The starting design is a 70-residue minibinder that rests two helices against a PemK/MazF family toxin from a type II toxin-antitoxin system of Cyanobacteriota. All structures and binding changes described here are computed predictions, not measurements.

Target sequence: MTLDKGDIVLVRFPFSDLSQTKLRPALVLAVSKTIDEITLCFISSQNTKSLTYDEFVISISDSEFAQTGLKTDSKVRVTRIITLERKLILRRIGKLGKKQMQTLNETLVTAFNLD

Starting design: QPLEEMPITAQLLKLAAINKKLERKNAYVDKHVASGKKQKKLSDAIEAEMRIVKQMIRKLLFGKDADKVQ

Co-folded model of the target and the binder:
């Protein structure tokens, strides 16, 4: 499967106790062309009304929500960036729309003080 | 290992740390160097370095759109 920035994926995240493996939604930030690694942020459905400067909301009320494949109000902390091997990605469930991509980019500019 | 050979997360962390050091250096200049030509010259040099580092971060995050994103 081909992945691009803005794709929303399910990631298999193993727990150390091996008693359960949890599928977690994540937002693709970058795809390496030279190594088989994906840079992403995890998406959370908790505390979506309490945001810090480095977070943005993907709301059910957004006109672009349906294409995300998410089920409820969610938030992304753009500074919580991880790189994982592509094999840990189970599948793509959707993608951000144009307005949501603009919000992501603005949040990154603020979070990394890029202006 | 050269910076460009590192994973994107490691590049971002290193560049962000450099920018934080430059911000602190600029704050020190603003607070402890007397107003005038010397202060401005030091601040301008630091801000020029910060601009370069910010552009590197922008290229990692935005690729070809690095100059367009507000």
């Amino acid at each position: 499967m081909t992945l691009d920035k803005g794709d929303i994926v399910l990631v298999r995240f193993p727990f150390s106790d091996l008693s359960q493996t949890k599928l977690r939604p994540a937002l693709v930030l970058a795809v390496s062309k030279t190594i088989d690694e994906i840079t992403l942020c995890f998406i959370s459905s908790q505390n979506t009304k309490s945001l810090t400067y480095d977070e943005f909301v993907i709301s059910i009320s957004d006109s672009e929500f349906a294409q995300t494949g998410l089920k409820t109000d969610s938030k992304v902390r753009v500074t919580r960036i991880i790189t994982l091997e592509r094999k840990l990605i189970l599948r793509r469930i959707g993608k951000l729309g144009k307005k949501q991509m603009q919000t992501l980019n603005e949040t990154l500019v603020t979070a990394f003080n890029l202006d | 290992q050269p910076l460009e050979e590192m994973p994107i997360t490691a590049q971002l962390l290193k560049l962000a740390a450099i920018n934080k050091k430059l911000e602190r250096k600029n704050a020190y200049v603003d607070k402890h160097v007397a107003s005038g030509k010397k202060q401005k010259k030091l601040s301008d040099a630091i801000e020029a370095e910060m601009r370069i580092v910010k552009q590197m971060i922008r290229k990692l995050l935005f690729g070809k759109d690095a100059d367009k994103v507000q």

On the binder's first helix, Thr9 lies against target Ile81, Ile82 and Thr83, and Glu23 hydrogen-bonds to target Asn113. On the second, Lys54, Ile57, Arg58 and Phe62 gather around target Leu114, while Leu61 meets target Leu108 and Phe112. Val69, in the binder's tail, touches target Asn105. Each candidate is made from and compared with the best design so far, called the parent.

The first candidate carries R58V, replacing an arginine that lies against target Leu114 and hydrogen-bonds to its backbone. The predicted result is far worse binding. No reliable complex emerges, possibly because valine's side chain cannot supply that bond.

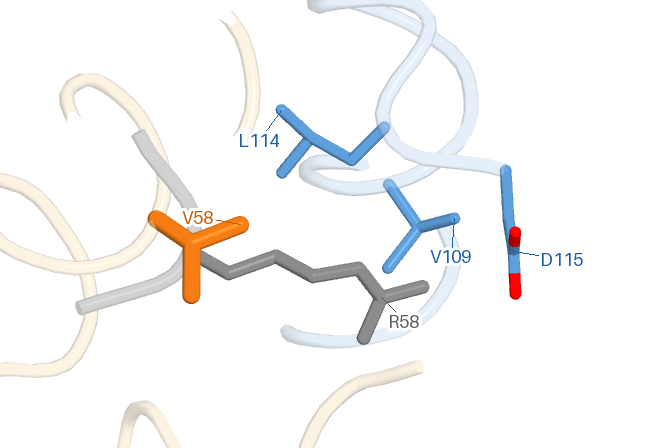
R58V is shown with target Val109, Leu114 and Asp115, with the old side chain gray, the new one orange and target residues blue. Dashes in these pictures mark polar contacts in a single prediction; the discussion ignores those that don't recur across predictions.

L12Y replaces a first-helix leucine that only grazes target Ile81. Modelled binding deteriorates sharply. The binder's placement becomes uncertain, and the larger, more polar tyrosine may not fit here.

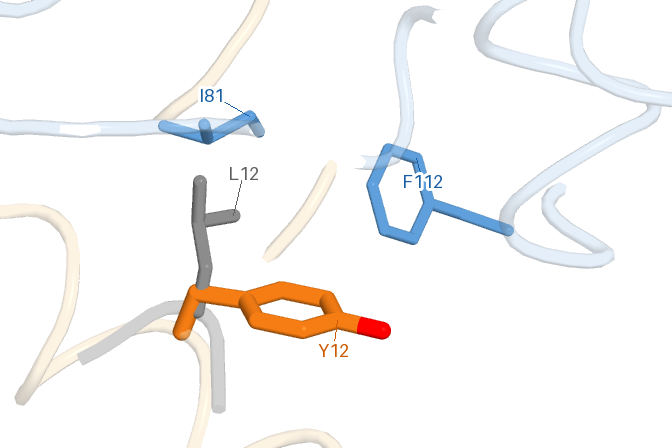
L12Y is shown with target Ile81 and Phe112.

R58H returns to the arginine that holds target Leu114. The computed effect on binding is strongly unfavorable. There is no dependable structure to inspect, but histidine, although able to donate a hydrogen bond, probably lacks arginine's reach.

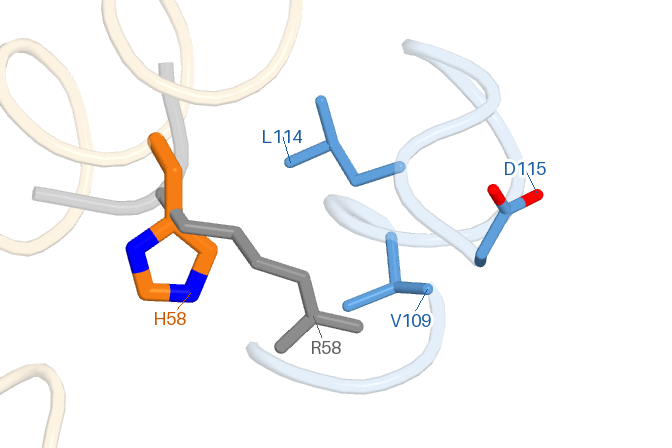
R58H is shown with target Val109, Leu114 and Asp115.

E23M replaces the first-helix glutamate that hydrogen-bonds to target Asn113. Relative to the parent, it is predicted to be a better binder. Met23 rests against Asn113, and binder Lys54 loses its bond to that residue's backbone. Binder Thr9 trades packing on target Thr83 for a bond to its backbone. A neutral, flexible side chain may suit a segment ending in the target's acidic Asp115 better than a negative one does. This candidate becomes the parent.

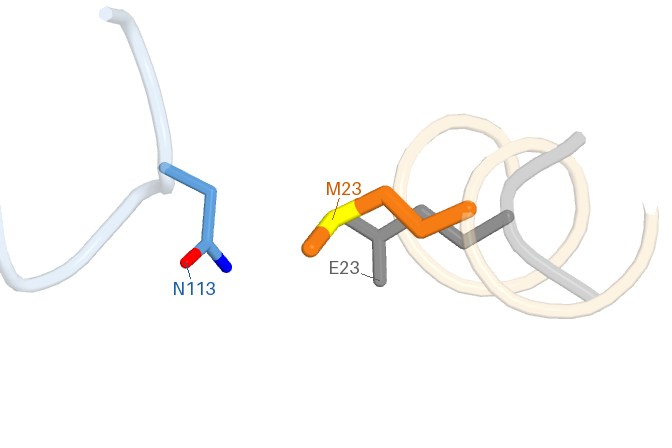
E23M is shown with target Asn113.

F62L removes a second-helix ring that spans target Asn105, Leu108, Val109 and Leu114. The prediction is much worse binding. Leu62 retains Asn105 and Leu108 and bonds through its backbone to target Lys5, but no longer reaches Val109 or Leu114. New contacts from binder Asp65 and Val69 apparently cannot offset this reduced coverage and the accompanying losses on the first helix.

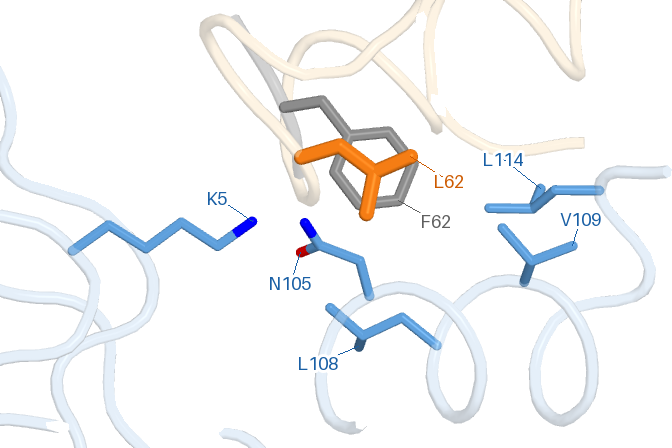
F62L is shown with target Lys5, Asn105, Leu108, Val109 and Leu114.

L60N changes a second-helix leucine in marginal contact with target Ala30. Predicted binding falls steeply, and the binder has no well-defined position. So slight a contact does not explain the loss; leucine may instead support the binder's fold, which polar asparagine, a poor helix former, would weaken.

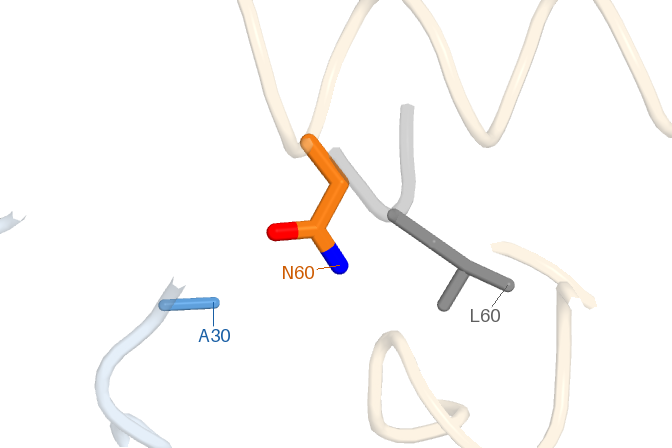
L60N is shown with target Ala30.

A16I+K54L alters both helices. In the parent, Ala16 sits against target Phe112, while Lys54 touches target Leu114 and bonds to the backbone of Asp115. The pair's expected effect on binding is highly unfavorable, leaving no trustworthy arrangement. Crowding at position 16 and loss of the lysine's bond are both plausible causes, but they cannot be separated.

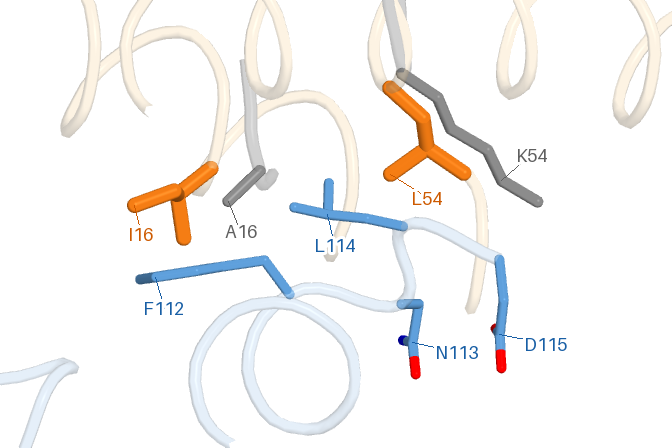
A16I+K54L is shown with target Phe112, Asn113, Leu114 and Asp115.

K54H changes only that lysine, with its contacts to target Leu114 and Asp115. The candidate is modelled as a far poorer binder than the parent. His54 keeps Leu114 but bonds to the backbone of target Asn113 instead of Asp115. Binder Thr9 loses hydrogen bonds to target Thr83, and binder Ala16 leaves target Phe112, suggesting that the shorter side chain shifts how the whole binder sits.

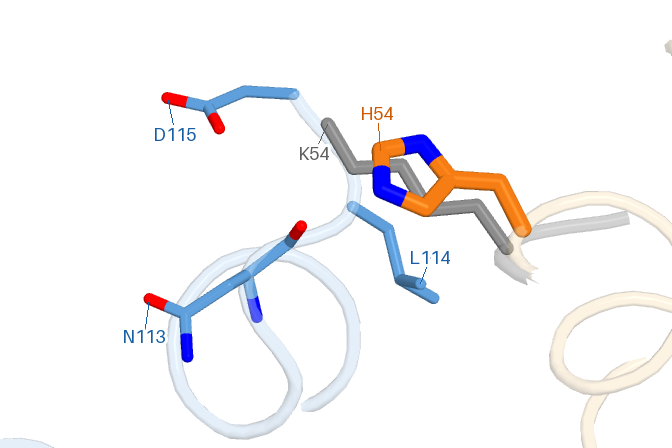
K54H is shown with target Asn113, Leu114 and Asp115.

L60D+Q70N replaces residues that merely brush target Ala30 and Val109, respectively. Binding is predicted to be far worse, and the complex cannot be placed with confidence. As with L60N, a polar residue at position 60 may disturb the fold, although a contribution from Q70N cannot be excluded.

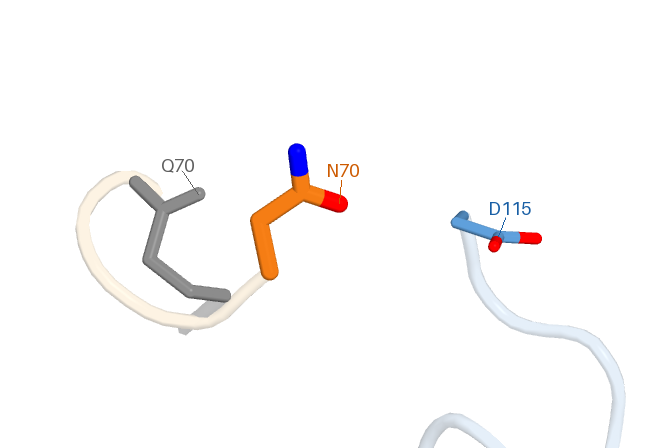
Q70N is shown with target Asp115.

M23V+K54A shortens the methionine lying on target Asn113 and the lysine reaching target Leu114 and Asp115. Computed binding deteriorates greatly. Val23 scarcely reaches Asn113, and Ala54 keeps Leu114 but loses the Asp115 bond. Binder Asn19 gains a bond to the backbone of target Phe112, and binder Arg58 a salt bridge with Asp115, yet these seem not to repay the lost reach at one or both positions.

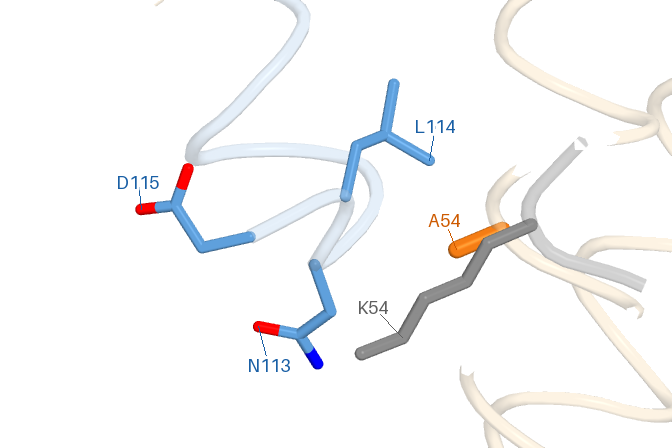
K54A is shown with target Asn113, Leu114 and Asp115.

I57F enlarges a second-helix residue that contacts target Phe112 and Leu114 in the parent. The predicted effect on binding is strongly unfavorable. Phe57 keeps both partners, but the first helix rearranges: Leu12 gains contact with target Ile81, Thr9 loses it along with a bond to target Thr83, and Ala16 parts from Phe112. The ring may act as a wedge, so retaining local contacts need not preserve the overall fit.

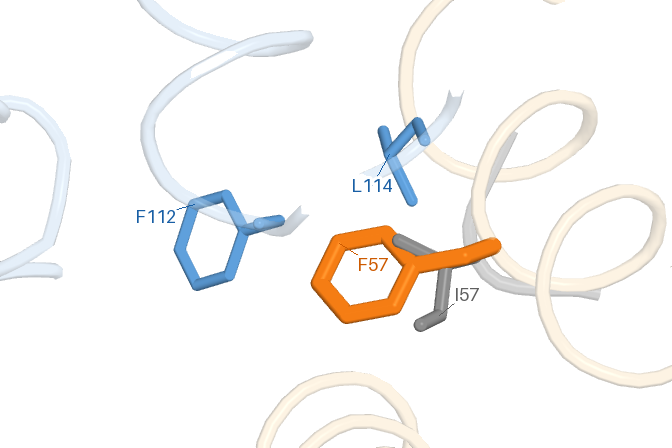
I57F is shown with target Phe112 and Leu114.

I57K+F62H replaces the same isoleucine together with the phenylalanine covering target Asn105, Leu108, Val109 and Leu114. Relative to the parent, this is expected to be a much poorer binder. No credible binding mode results. Burying charged or polar groups against this largely hydrophobic surface is probably costly, though neither replacement is isolated.

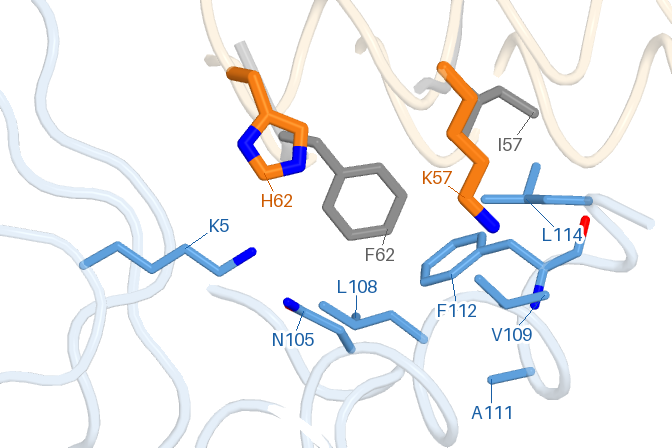
I57K+F62H is laid onto the parent's pose, with target Lys5, Asn105, Leu108, Val109, Ala111, Phe112 and Leu114.

R58I puts a branched hydrocarbon in place of the arginine that touches target Leu114 and bonds to its backbone. The prediction is far worse binding. Ile58 still touches Leu114 but makes no hydrogen bond, and binder Phe62 loses target Val109 and Leu114. Together with the valine and histidine results, this suggests that position 58 needs both length and a hydrogen-bond donor.

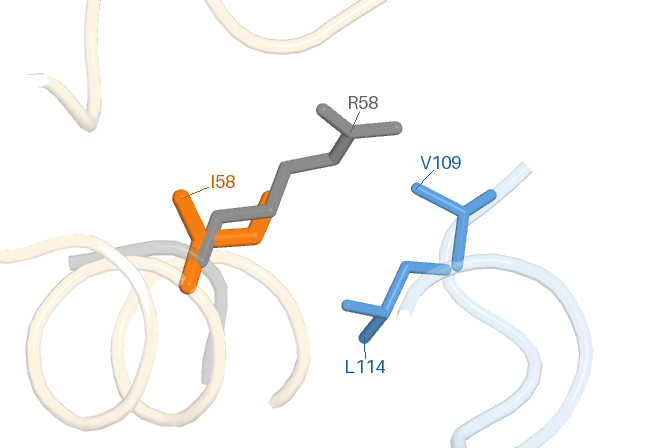
R58I is shown with target Val109 and Leu114.

I8T+L12I changes two first-helix residues, the isoleucine resting on target Thr39 and the leucine grazing target Ile81. Modelled binding improves. Thr8 only skims target Thr39 and Thr83, whereas Ile12 settles against target Ile81 and Phe112. Binder Pro7 and Leu13 also gain contact with Thr83 and Ile81, respectively. Isoleucine's branching may fit this hydrophobic patch better than leucine or bulky tyrosine, but the gain belongs to the pair. Both replacements join E23M in the parent.

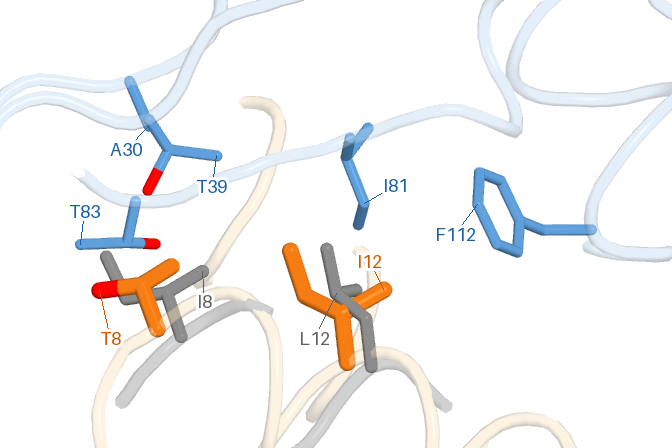
I8T+L12I is shown with target Ala30, Thr39, Ile81, Thr83 and Phe112.

L61A trims a leucine whose side chain lies against target Leu108 and Phe112 and whose backbone bonds to target Lys5. The computed effect on binding is severely unfavorable. The binder has no reliable placement, probably because a methyl group leaves that hydrophobic space unfilled.

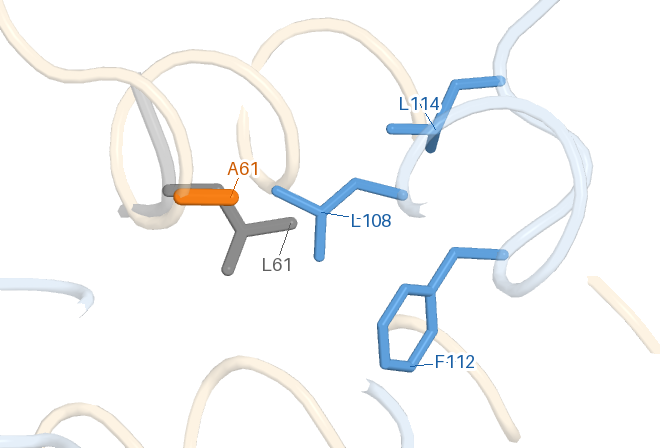
L61A is shown with target Leu108, Phe112 and Leu114.

T9A replaces the threonine that contacts target Ile81 and Ile82 and hydrogen-bonds to target Thr83 through both side chain and backbone. The candidate is predicted to be a better binder than the parent. Ala9 gives up the side-chain bonds, keeps the backbone bond and fits against Ile81, Ile82 and Thr83. A smaller residue that favors helices may seat more closely, and the hydroxyl's bonds may not have repaid the cost of removing it from water. T9A is carried forward.

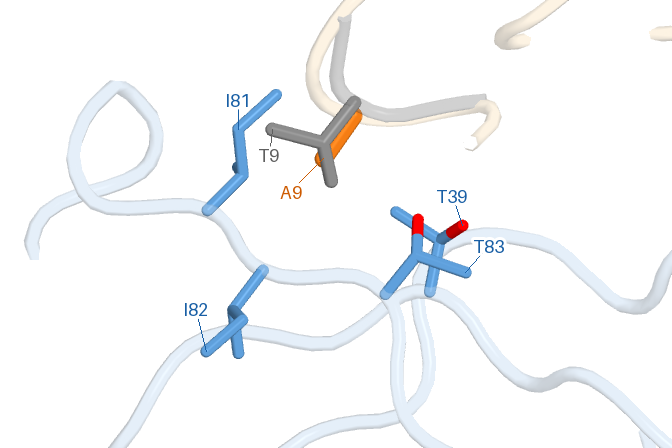
T9A is shown with target Thr39, Ile81, Ile82 and Thr83.

The best design overall is I8T+T9A+L12I+E23M. It is predicted to bind far better than the starting design, and its interface is modelled with confidence.

Final design: QPLEEMPTAAQILKLAAINKKLMRKNAYVDKHVASGKKQKKLSDAIEAEMRIVKQMIRKLLFGKDADKVQ

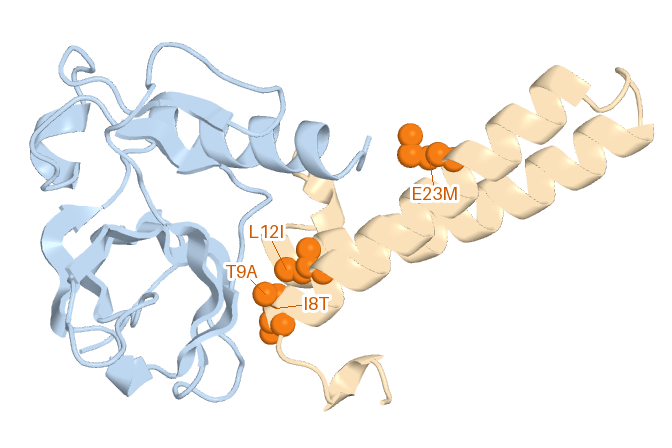
The final complex is shown with the target pale blue, the binder pale orange and the side chains that differ from the start as orange spheres.

The predictions favor a binder whose second helix covers the target's hydrophobic Leu108, Val109, Phe112 and Leu114 with closely matched shapes: isoleucine at 57, leucine at 61 and phenylalanine at 62. Beside these, they favor long hydrogen-bond donors, binder Lys54 and Arg58, reaching the target's terminal backbone at Asp115 and Leu114. Binder Leu60 appears worth keeping despite its slight contact. On the first helix, the preferred arrangement has a small alanine at 9 against target Ile81 to Thr83, isoleucine at 12 against target Ile81 and Phe112 (tested only with threonine at 8), and a long, neutral methionine at 23 against target Asn113. The predictions argue against shortening the donors, shrinking the hydrophobic anchors or making them polar, and placing aromatic bulk at binder positions 12 or 57.